Biochemist: The target is a DUF6429 domain-containing protein from Pseudomonadota, and the binder is an antibody Fv.

Target sequence: MEYDDKLIENAVLALLATFSSDKGNAWKGFDFETMNRLHEHGFISNPVNKSKSIWLTTEGLERGKQIADQLFGVRTACNPDT

Starting design: VH: QVQLQESGPGLVKPSETLSLTCTVSGFSPTTHVVHWVRQAPGKGLEWLGVIYADRKAYYNTPFTSRLTISVDTSKNQFSLKLSSVTAADTAVYYCARPRENALEHWGQGTLVTVSS VL: EIVLTQSPDFQSVTPKEKVTITCRASQSVGTILHWYQQKPDQSPKLLIKHASTLESGIPSRFSGSGSGTDFTLTINSLEAEDAATYYCQQSMNSIETFGQGTKLEIK

Predicted complex (target, then binder):
Amino acid sequence: MEYDDKLIENAVLALLATFSSDKGNAWKGFDFETMNRLHEHGFISNPVNKSKSIWLTTEGLERGKQIADQLFGVRTACNPDT
Amino acid sequence: QVQLQESGPGLVKPSETLSLTCTVSGFSPTTHVVHWVRQAPGKGLEWLGVIYADRKAYYNTPFTSRLTISVDTSKNQFSLKLSSVTAADTAVYYCARPRENALEHWGQGTLVTVSS
Amino acid sequence: EIVLTQSPDFQSVTPKEKVTITCRASQSVGTILHWYQQKPDQSPKLLIKHASTLESGIPSRFSGSGSGTDFTLTINSLEAEDAATYYCQQSMNSIETFGQGTKLEIK
Repeated sequence: MEYDDKLIENAVLALLATFSSDKGNAWKGFDFETMNRLHEHGFISNPVNKSKSIWLTTEGLERGKQIADQLFGVRTACNPDT
Repeated sequence: QVQLQESGPGLVKPSETLSLTCTVSGFSPTTHVVHWVRQAPGKGLEWLGVIYADRKAYYNTPFTSRLTISVDTSKNQFSLKLSSVTAADTAVYYCARPRENALEHWGQGTLVTVSS
Repeated sequence: EIVLTQSPDFQSVTPKEKVTITCRASQSVGTILHWYQQKPDQSPKLLIKHASTLESGIPSRFSGSGSGTDFTLTINSLEAEDAATYYCQQSMNSIETFGQGTKLEIK
């Protein structure tokens, strides 16, 4: 079974944003290479650190929330036109 | 100040290998990448591929058997090789640096003509 | 592979008028779609990123909208310098694609 790496990265970014606190702090809970690529794209702080967490950048938080809305939004039955 | 400059031979004979370099400055190839895009005369933009810092490369489907993209971080250079070229490979070749997935900075492009 | 289809392929337009260019994706790209302008003998230039975010230095007469499969680039009050070819591009997938382009000419 083969998956598109960027779709996986986008899903991880969406989850990081969904579970983030303090306007962008999230725990390191995902595949390290995937986290590295999110950092390379400018969406999170460098995951190579001693902390158990990273910060989503302003852009990362914005994009992660947009992706989460598209993938996980609960507005289908109650908001058929949105 | 981000700068990218493509360079290559200008003329390549059919069936040979086209080789290009993209020399970069204003960012590090150890943490940032470039994409390769080409444009045949009078035609649209065609995405060719990218190599990421972990050395995994992605190539547009028609090019998977002929295209190799690489990086030499000590020289601040990305390279493209396209084997077994034909006249259809005549194009301006660009390298471009993405930011937030969008191609924000572009080189000026270099024309490669495939002709006998 | 995600195919991007632009409409129209070509449009001859009068200055000061509103111009609308569309891009339709063969499958959802969310909002991860970008617009580029290319003038003759120049490199492409990023105009809009992520469907609607205007790139720094781009005039406010340019705007973008859409999500999923249907996207629009709008030029309010076209200027002569906007004569160019416009491309949409998706970067949702690891293999990225461009639309075929829309050429605008000034009448």

How does this design sit on the target?

Structural biologist: The predictions give it no settled position, so its contacts can't be trusted. All the structures and binding outcomes here are computed rather than measured. Residues are numbered sequentially along each chain, without an antibody numbering scheme.

Biochemist: The first round is light-chain S91Q, in CDR-L3. Is it likely to reinforce the interaction?

Structural biologist: No, it's predicted to undermine it. Glutamine is longer than serine and needs more room, but neither version has a reliable pose to show whether that matters. The start remains the running best.

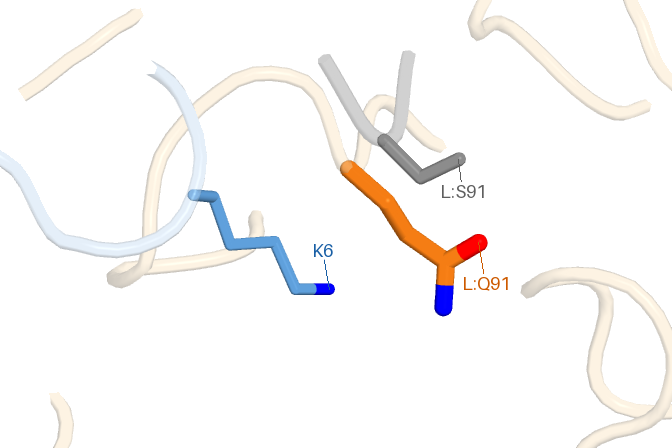
Light-chain S91Q near target K6, with the old side chain in gray, the new one in orange and the target in blue. Here and below, any dashes link polar atoms that lie close in one sampled model; the description keeps to bonds found in a majority of the models.

Biochemist: What does light-chain S91A do to the interaction?

Structural biologist: Nothing notable in the prediction. Alanine removes serine's hydroxyl, the placement stays uncertain, and S91 is retained.

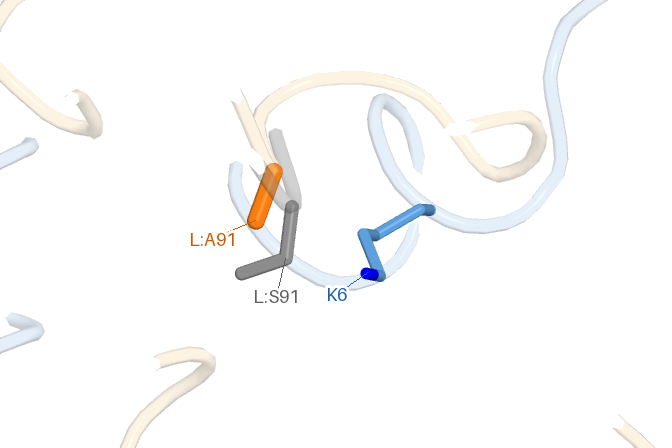
Light-chain S91A, shown with target K6.

Biochemist: Is light-chain I32H, in CDR-L1, an improvement over the running best?

Structural biologist: No, its computed binding is on par. A polar ring replaces a branched hydrocarbon without settling how the Fv docks, so I32 stays.

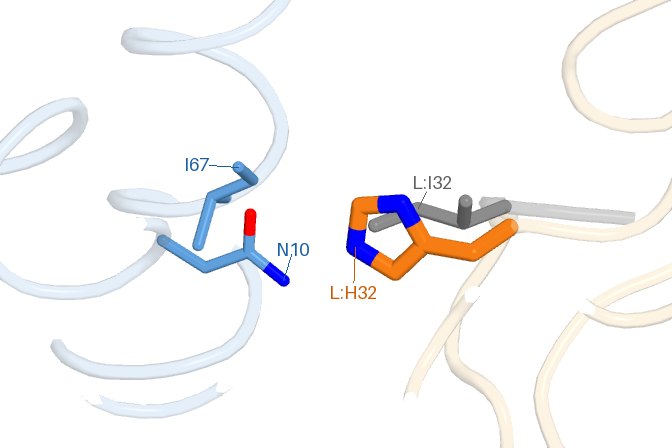
Light-chain I32H, shown with target N10 and I67.

Biochemist: With light-chain S91Y, is binding tightened or loosened?

Structural biologist: Loosened, by the look of the prediction. Glutamine and tyrosine both fare worse while alanine is tolerated, which suggests a preference for a small residue. There are no dependable contacts to confirm that.

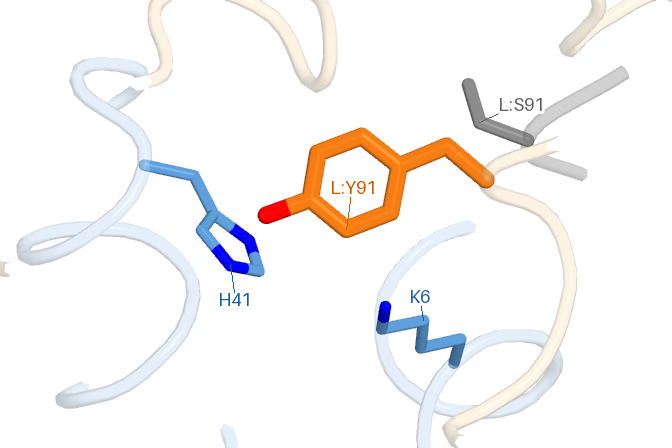
Light-chain S91Y, shown with target K6 and H41.

Biochemist: Does heavy-chain Y52W, in CDR-H2, hurt binding?

Structural biologist: Yes, it hurts predicted binding. Tryptophan enlarges the aromatic surface and gives up the hydroxyl, but with both poses uncertain I can't say which matters. Y52 stays.

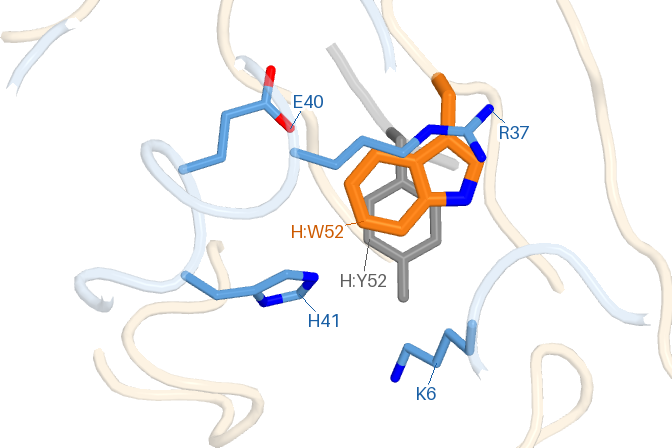
Heavy-chain Y52W, shown with target K6, R37, E40 and H41.

Biochemist: Is heavy-chain K56W, in the same loop, likely to reinforce the interaction?

Structural biologist: No, it's expected to undermine it. A flexible, positively charged side chain becomes a bulky neutral one, and the Fv still finds no definite seat. The substitution is dropped.

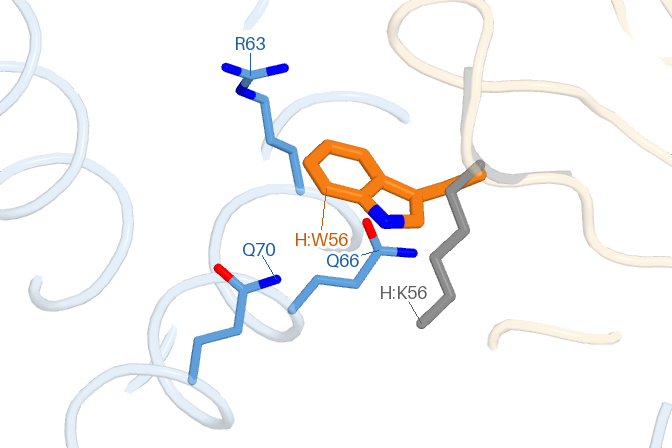
Heavy-chain K56W with target R63, Q66 and Q70, the old binder laid onto the new pose.

Biochemist: Tell me what light-chain E96W, in CDR-L3, does to the interaction.

Structural biologist: It loosens the modelled interaction. This trades a negative charge for a large ring, again with no trustworthy pose to explain the result. The running best is still the starting design.

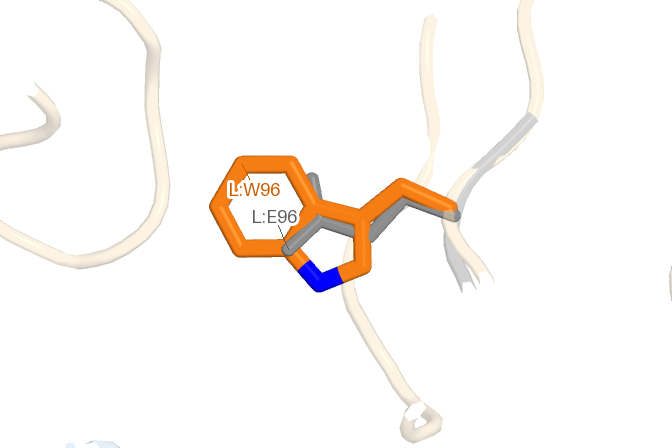
Light-chain E96W, the old binder laid onto the new pose, with no target residue near enough to draw.

Biochemist: Is heavy-chain N101Y, in CDR-H3, an improvement over the running best?

Structural biologist: Yes, a predicted improvement, and the complex now has a well-defined pose. The tyrosine lies against target K6, E9, N10 and H41, all in helices, and F43 in a loop. It also hydrogen-bonds to E9 and N10. My inference is that it spans this patch as the shorter asparagine cannot, anchoring the Fv. Y101 is carried forward.

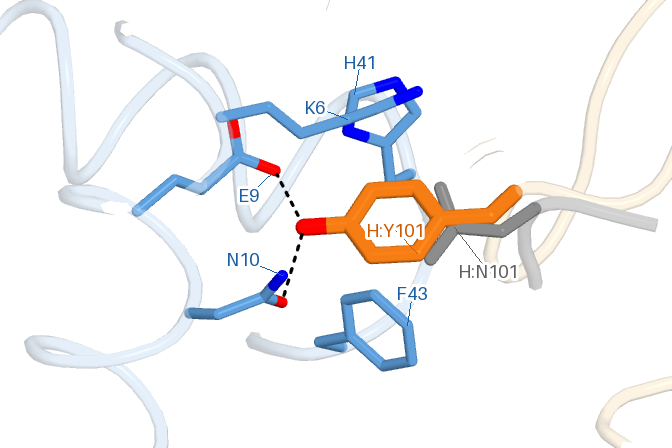
Heavy-chain N101Y, shown with target K6, E9, N10, H41 and F43.

Biochemist: On that background, does light-chain S91A tighten or loosen binding?

Structural biologist: Seemingly neither, as modelled. Both residues hydrogen-bond to target K6 through their backbone, which may be why the hydroxyl is dispensable. Elsewhere, heavy-chain D54 loses its packing against target E33 at no evident cost. S91 stays.

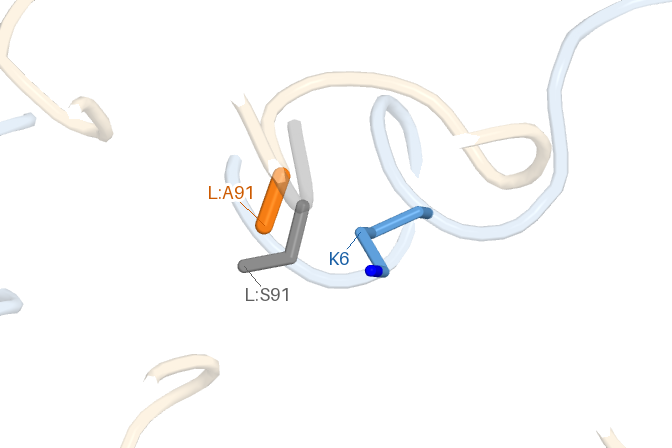
Light-chain S91A beside target K6.

Biochemist: Does light-chain N93T, also in CDR-L3, hurt binding?

Structural biologist: No, it's predicted to help, and it joins the running best. Asparagine and threonine both only graze target D4, K6 and L7, so the contacts don't explain the gain. Threonine's branched side chain might steady the loop, but that is conjecture.

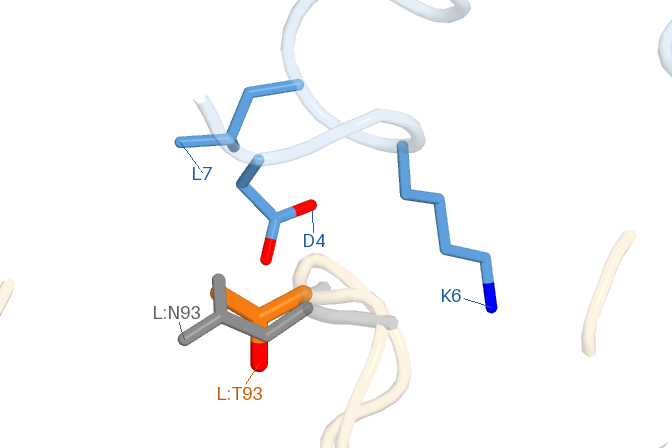
Light-chain N93T, shown with target D4, K6 and L7.

Biochemist: With T93 in place, is light-chain S91A likely to reinforce the interaction?

Structural biologist: No, the prediction leaves it as is. The backbone hydrogen bond to target K6 again survives, and alanine adds no contact, so serine remains.

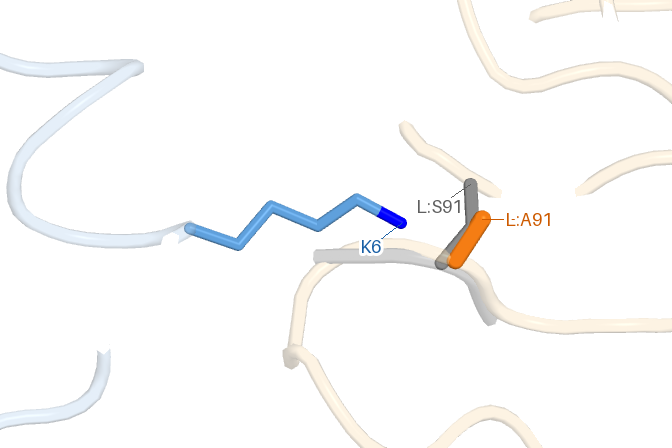
Light-chain S91A, with target K6 alongside.

Biochemist: What does the neighbouring substitution, light-chain M92V, do?

Structural biologist: Nothing notable; the computed interaction holds. Methionine rests against target L7, whereas the shorter valine only brushes K6, L7 and N10. That hydrophobic contact apparently contributes little, but valine offers no advantage and M92 stays.

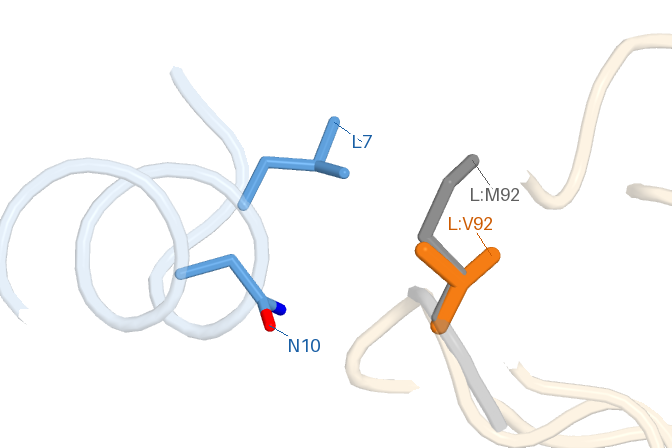
Light-chain M92V, shown with target L7 and N10.

Biochemist: Is light-chain G30L, in CDR-L1, an improvement over the running best?

Structural biologist: Yes, it improves predicted binding. Glycine scarcely reaches target Q70, while leucine packs against that helical residue. The backbone of light-chain M92 also gains a hydrogen bond to target N10. The benefit could come from covering more of the helix, from a shift in how the light chain sits, or both. L30 is kept.

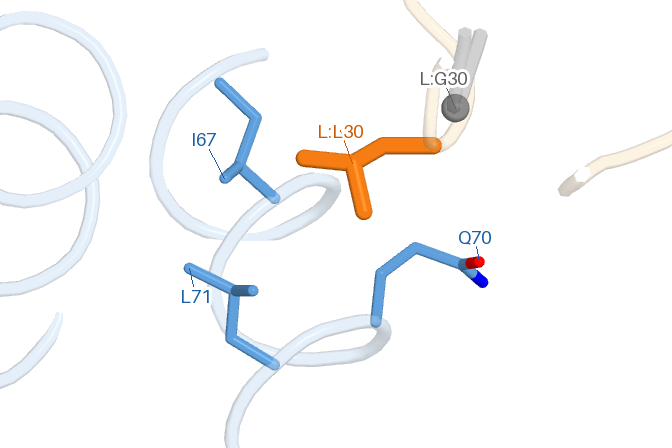
Light-chain G30L, shown with target I67, Q70 and L71.

Biochemist: With heavy-chain Y101W, is binding tightened or loosened?

Structural biologist: Tightened, according to the prediction. Tyrosine's hydrogen bonds to target E9 and N10 disappear, but tryptophan packs against both, keeps K6, H41 and F43, and reaches L13, L38 and I67. Those added partners are all hydrophobic, so burying the larger ring among them plausibly outweighs the lost bonds. W101 goes into the running best.

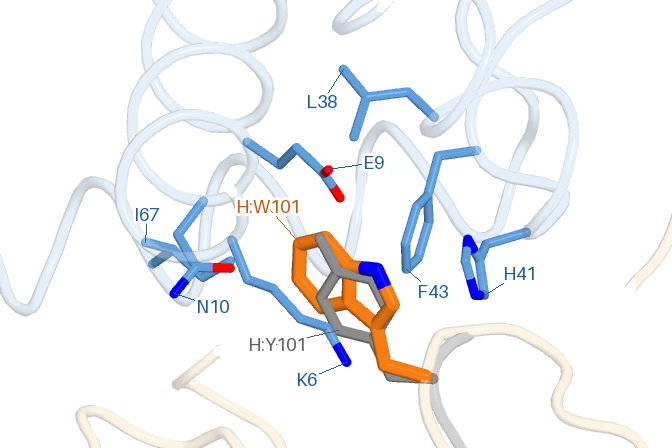
Heavy-chain Y101W, shown with target K6, E9, N10, L38, H41, F43 and I67.

Biochemist: Does light-chain L30Q hurt binding?

Structural biologist: Yes, it hurts modelled binding. By this round, leucine lies against both Q70 and L71 of the target, and glutamine keeps only Q70. Packing is also lost between light-chain T31 and target Q70, light-chain I32 and target N10, and heavy-chain W101 and target L38, although W101 gains a hydrogen bond to target H41. A polar amide is probably a poorer partner for L71, with effects that seem to spread across the interface. L30 stays.

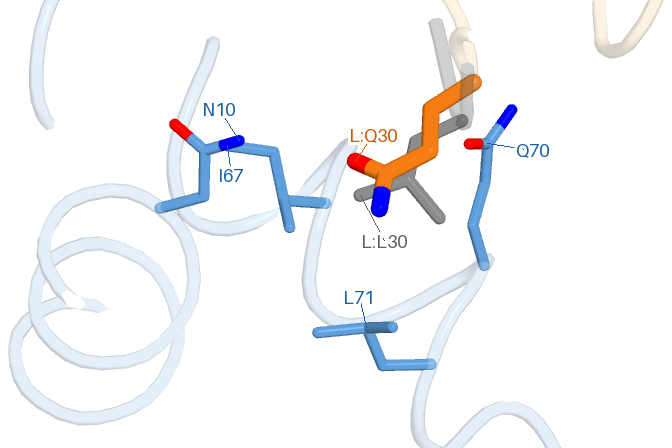
Light-chain L30Q, shown with target N10, I67, Q70 and L71.

Biochemist: Is heavy-chain V33G, in CDR-H1, likely to reinforce the interaction?

Structural biologist: Yes, it's expected to reinforce it. Valine makes only glancing contact with target E40, whereas glycine hydrogen-bonds to it through the backbone. Heavy-chain A53 gains a backbone hydrogen bond to E40 too, and heavy-chain Y52 now packs against it. Removing the side chain presumably lets the glutamate approach backbone groups that valine obstructs. G33 is carried forward.

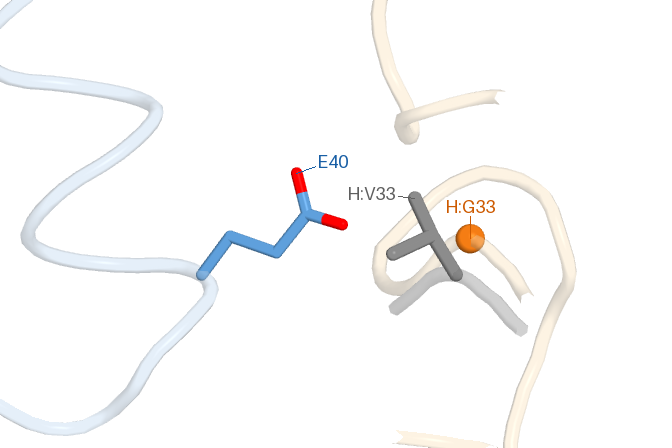
Heavy-chain V33G, shown with target E40.

Biochemist: And what does light-chain M92V do on this background?

Structural biologist: Nothing notable; predicted binding holds. Valine gives up the packing against target L7 but keeps the backbone hydrogen bond to target N10, which doesn't require methionine's side chain. The running best retains M92.

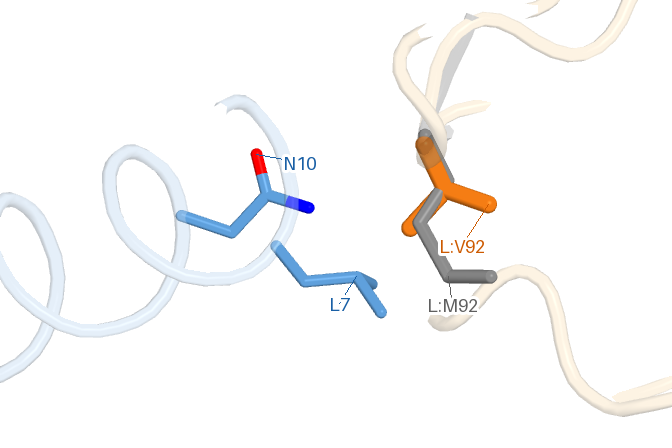
Light-chain M92V beside target L7 and N10.

Biochemist: Which design is best overall?

Structural biologist: The one combining heavy-chain V33G and N101W, reached by way of tyrosine, with light-chain G30L and N93T. Its predicted binding is far better than the start's, and its interface is modelled with confidence.

Final design: VH: QVQLQESGPGLVKPSETLSLTCTVSGFSPTTHGVHWVRQAPGKGLEWLGVIYADRKAYYNTPFTSRLTISVDTSKNQFSLKLSSVTAADTAVYYCARPREWALEHWGQGTLVTVSS VL: EIVLTQSPDFQSVTPKEKVTITCRASQSVLTILHWYQQKPDQSPKLLIKHASTLESGIPSRFSGSGSGTDFTLTINSLEAEDAATYYCQQSMTSIETFGQGTKLEIK

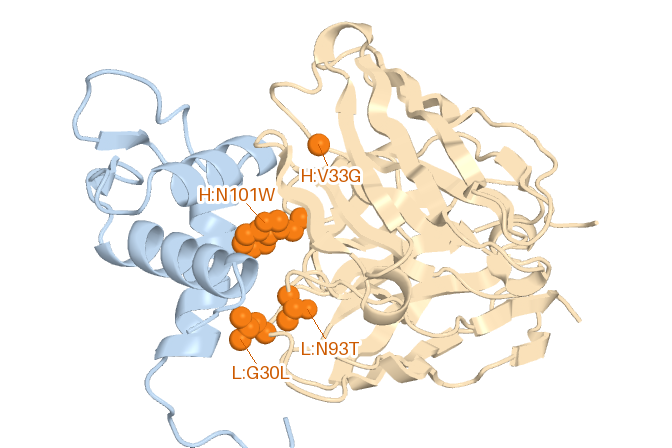
The whole final complex, with the target in pale blue, the binder in pale orange and the side chains that differ from the start as orange spheres.

Biochemist: So what does this target want from a binder?

Structural biologist: The predictions favor a large aromatic at heavy-chain 101, with tryptophan the best of those tried, reaching target L13, L38, F43 and I67. They favor hydrophobic leucine over glycine or glutamine at light-chain 30, against target Q70 and L71. At heavy-chain 33 they favor glycine, apparently to give target E40 access to the backbone. Threonine is preferred to asparagine at light-chain 93, for reasons that remain unclear.

Polar contacts surround that core. Heavy-chain D54, K56 and E100 form salt bridges with target R37, D5 and R63 respectively, and light-chain E96 pairs with target K6. Heavy-chain Y58 hydrogen-bonds to target D5 and R37, and light-chain S94 to target D4. Most of these positions are never varied, so their importance rests on the modelled structure.

Biochemist: And where is there latitude, and what should a designer avoid?

Structural biologist: Light-chain 91 and 92 make their hydrogen bonds through the backbone, and the predictions accept serine or alanine at the first and methionine or valine at the second. They disfavor glutamine or tyrosine at light-chain 91, and tryptophan at heavy-chain 52, heavy-chain 56 or light-chain 96, though those comparisons all involve uncertain poses. Overall, they favor keeping the charged partners, adding bulk where it meets hydrophobic target residues, and staying small where the target needs to reach the backbone.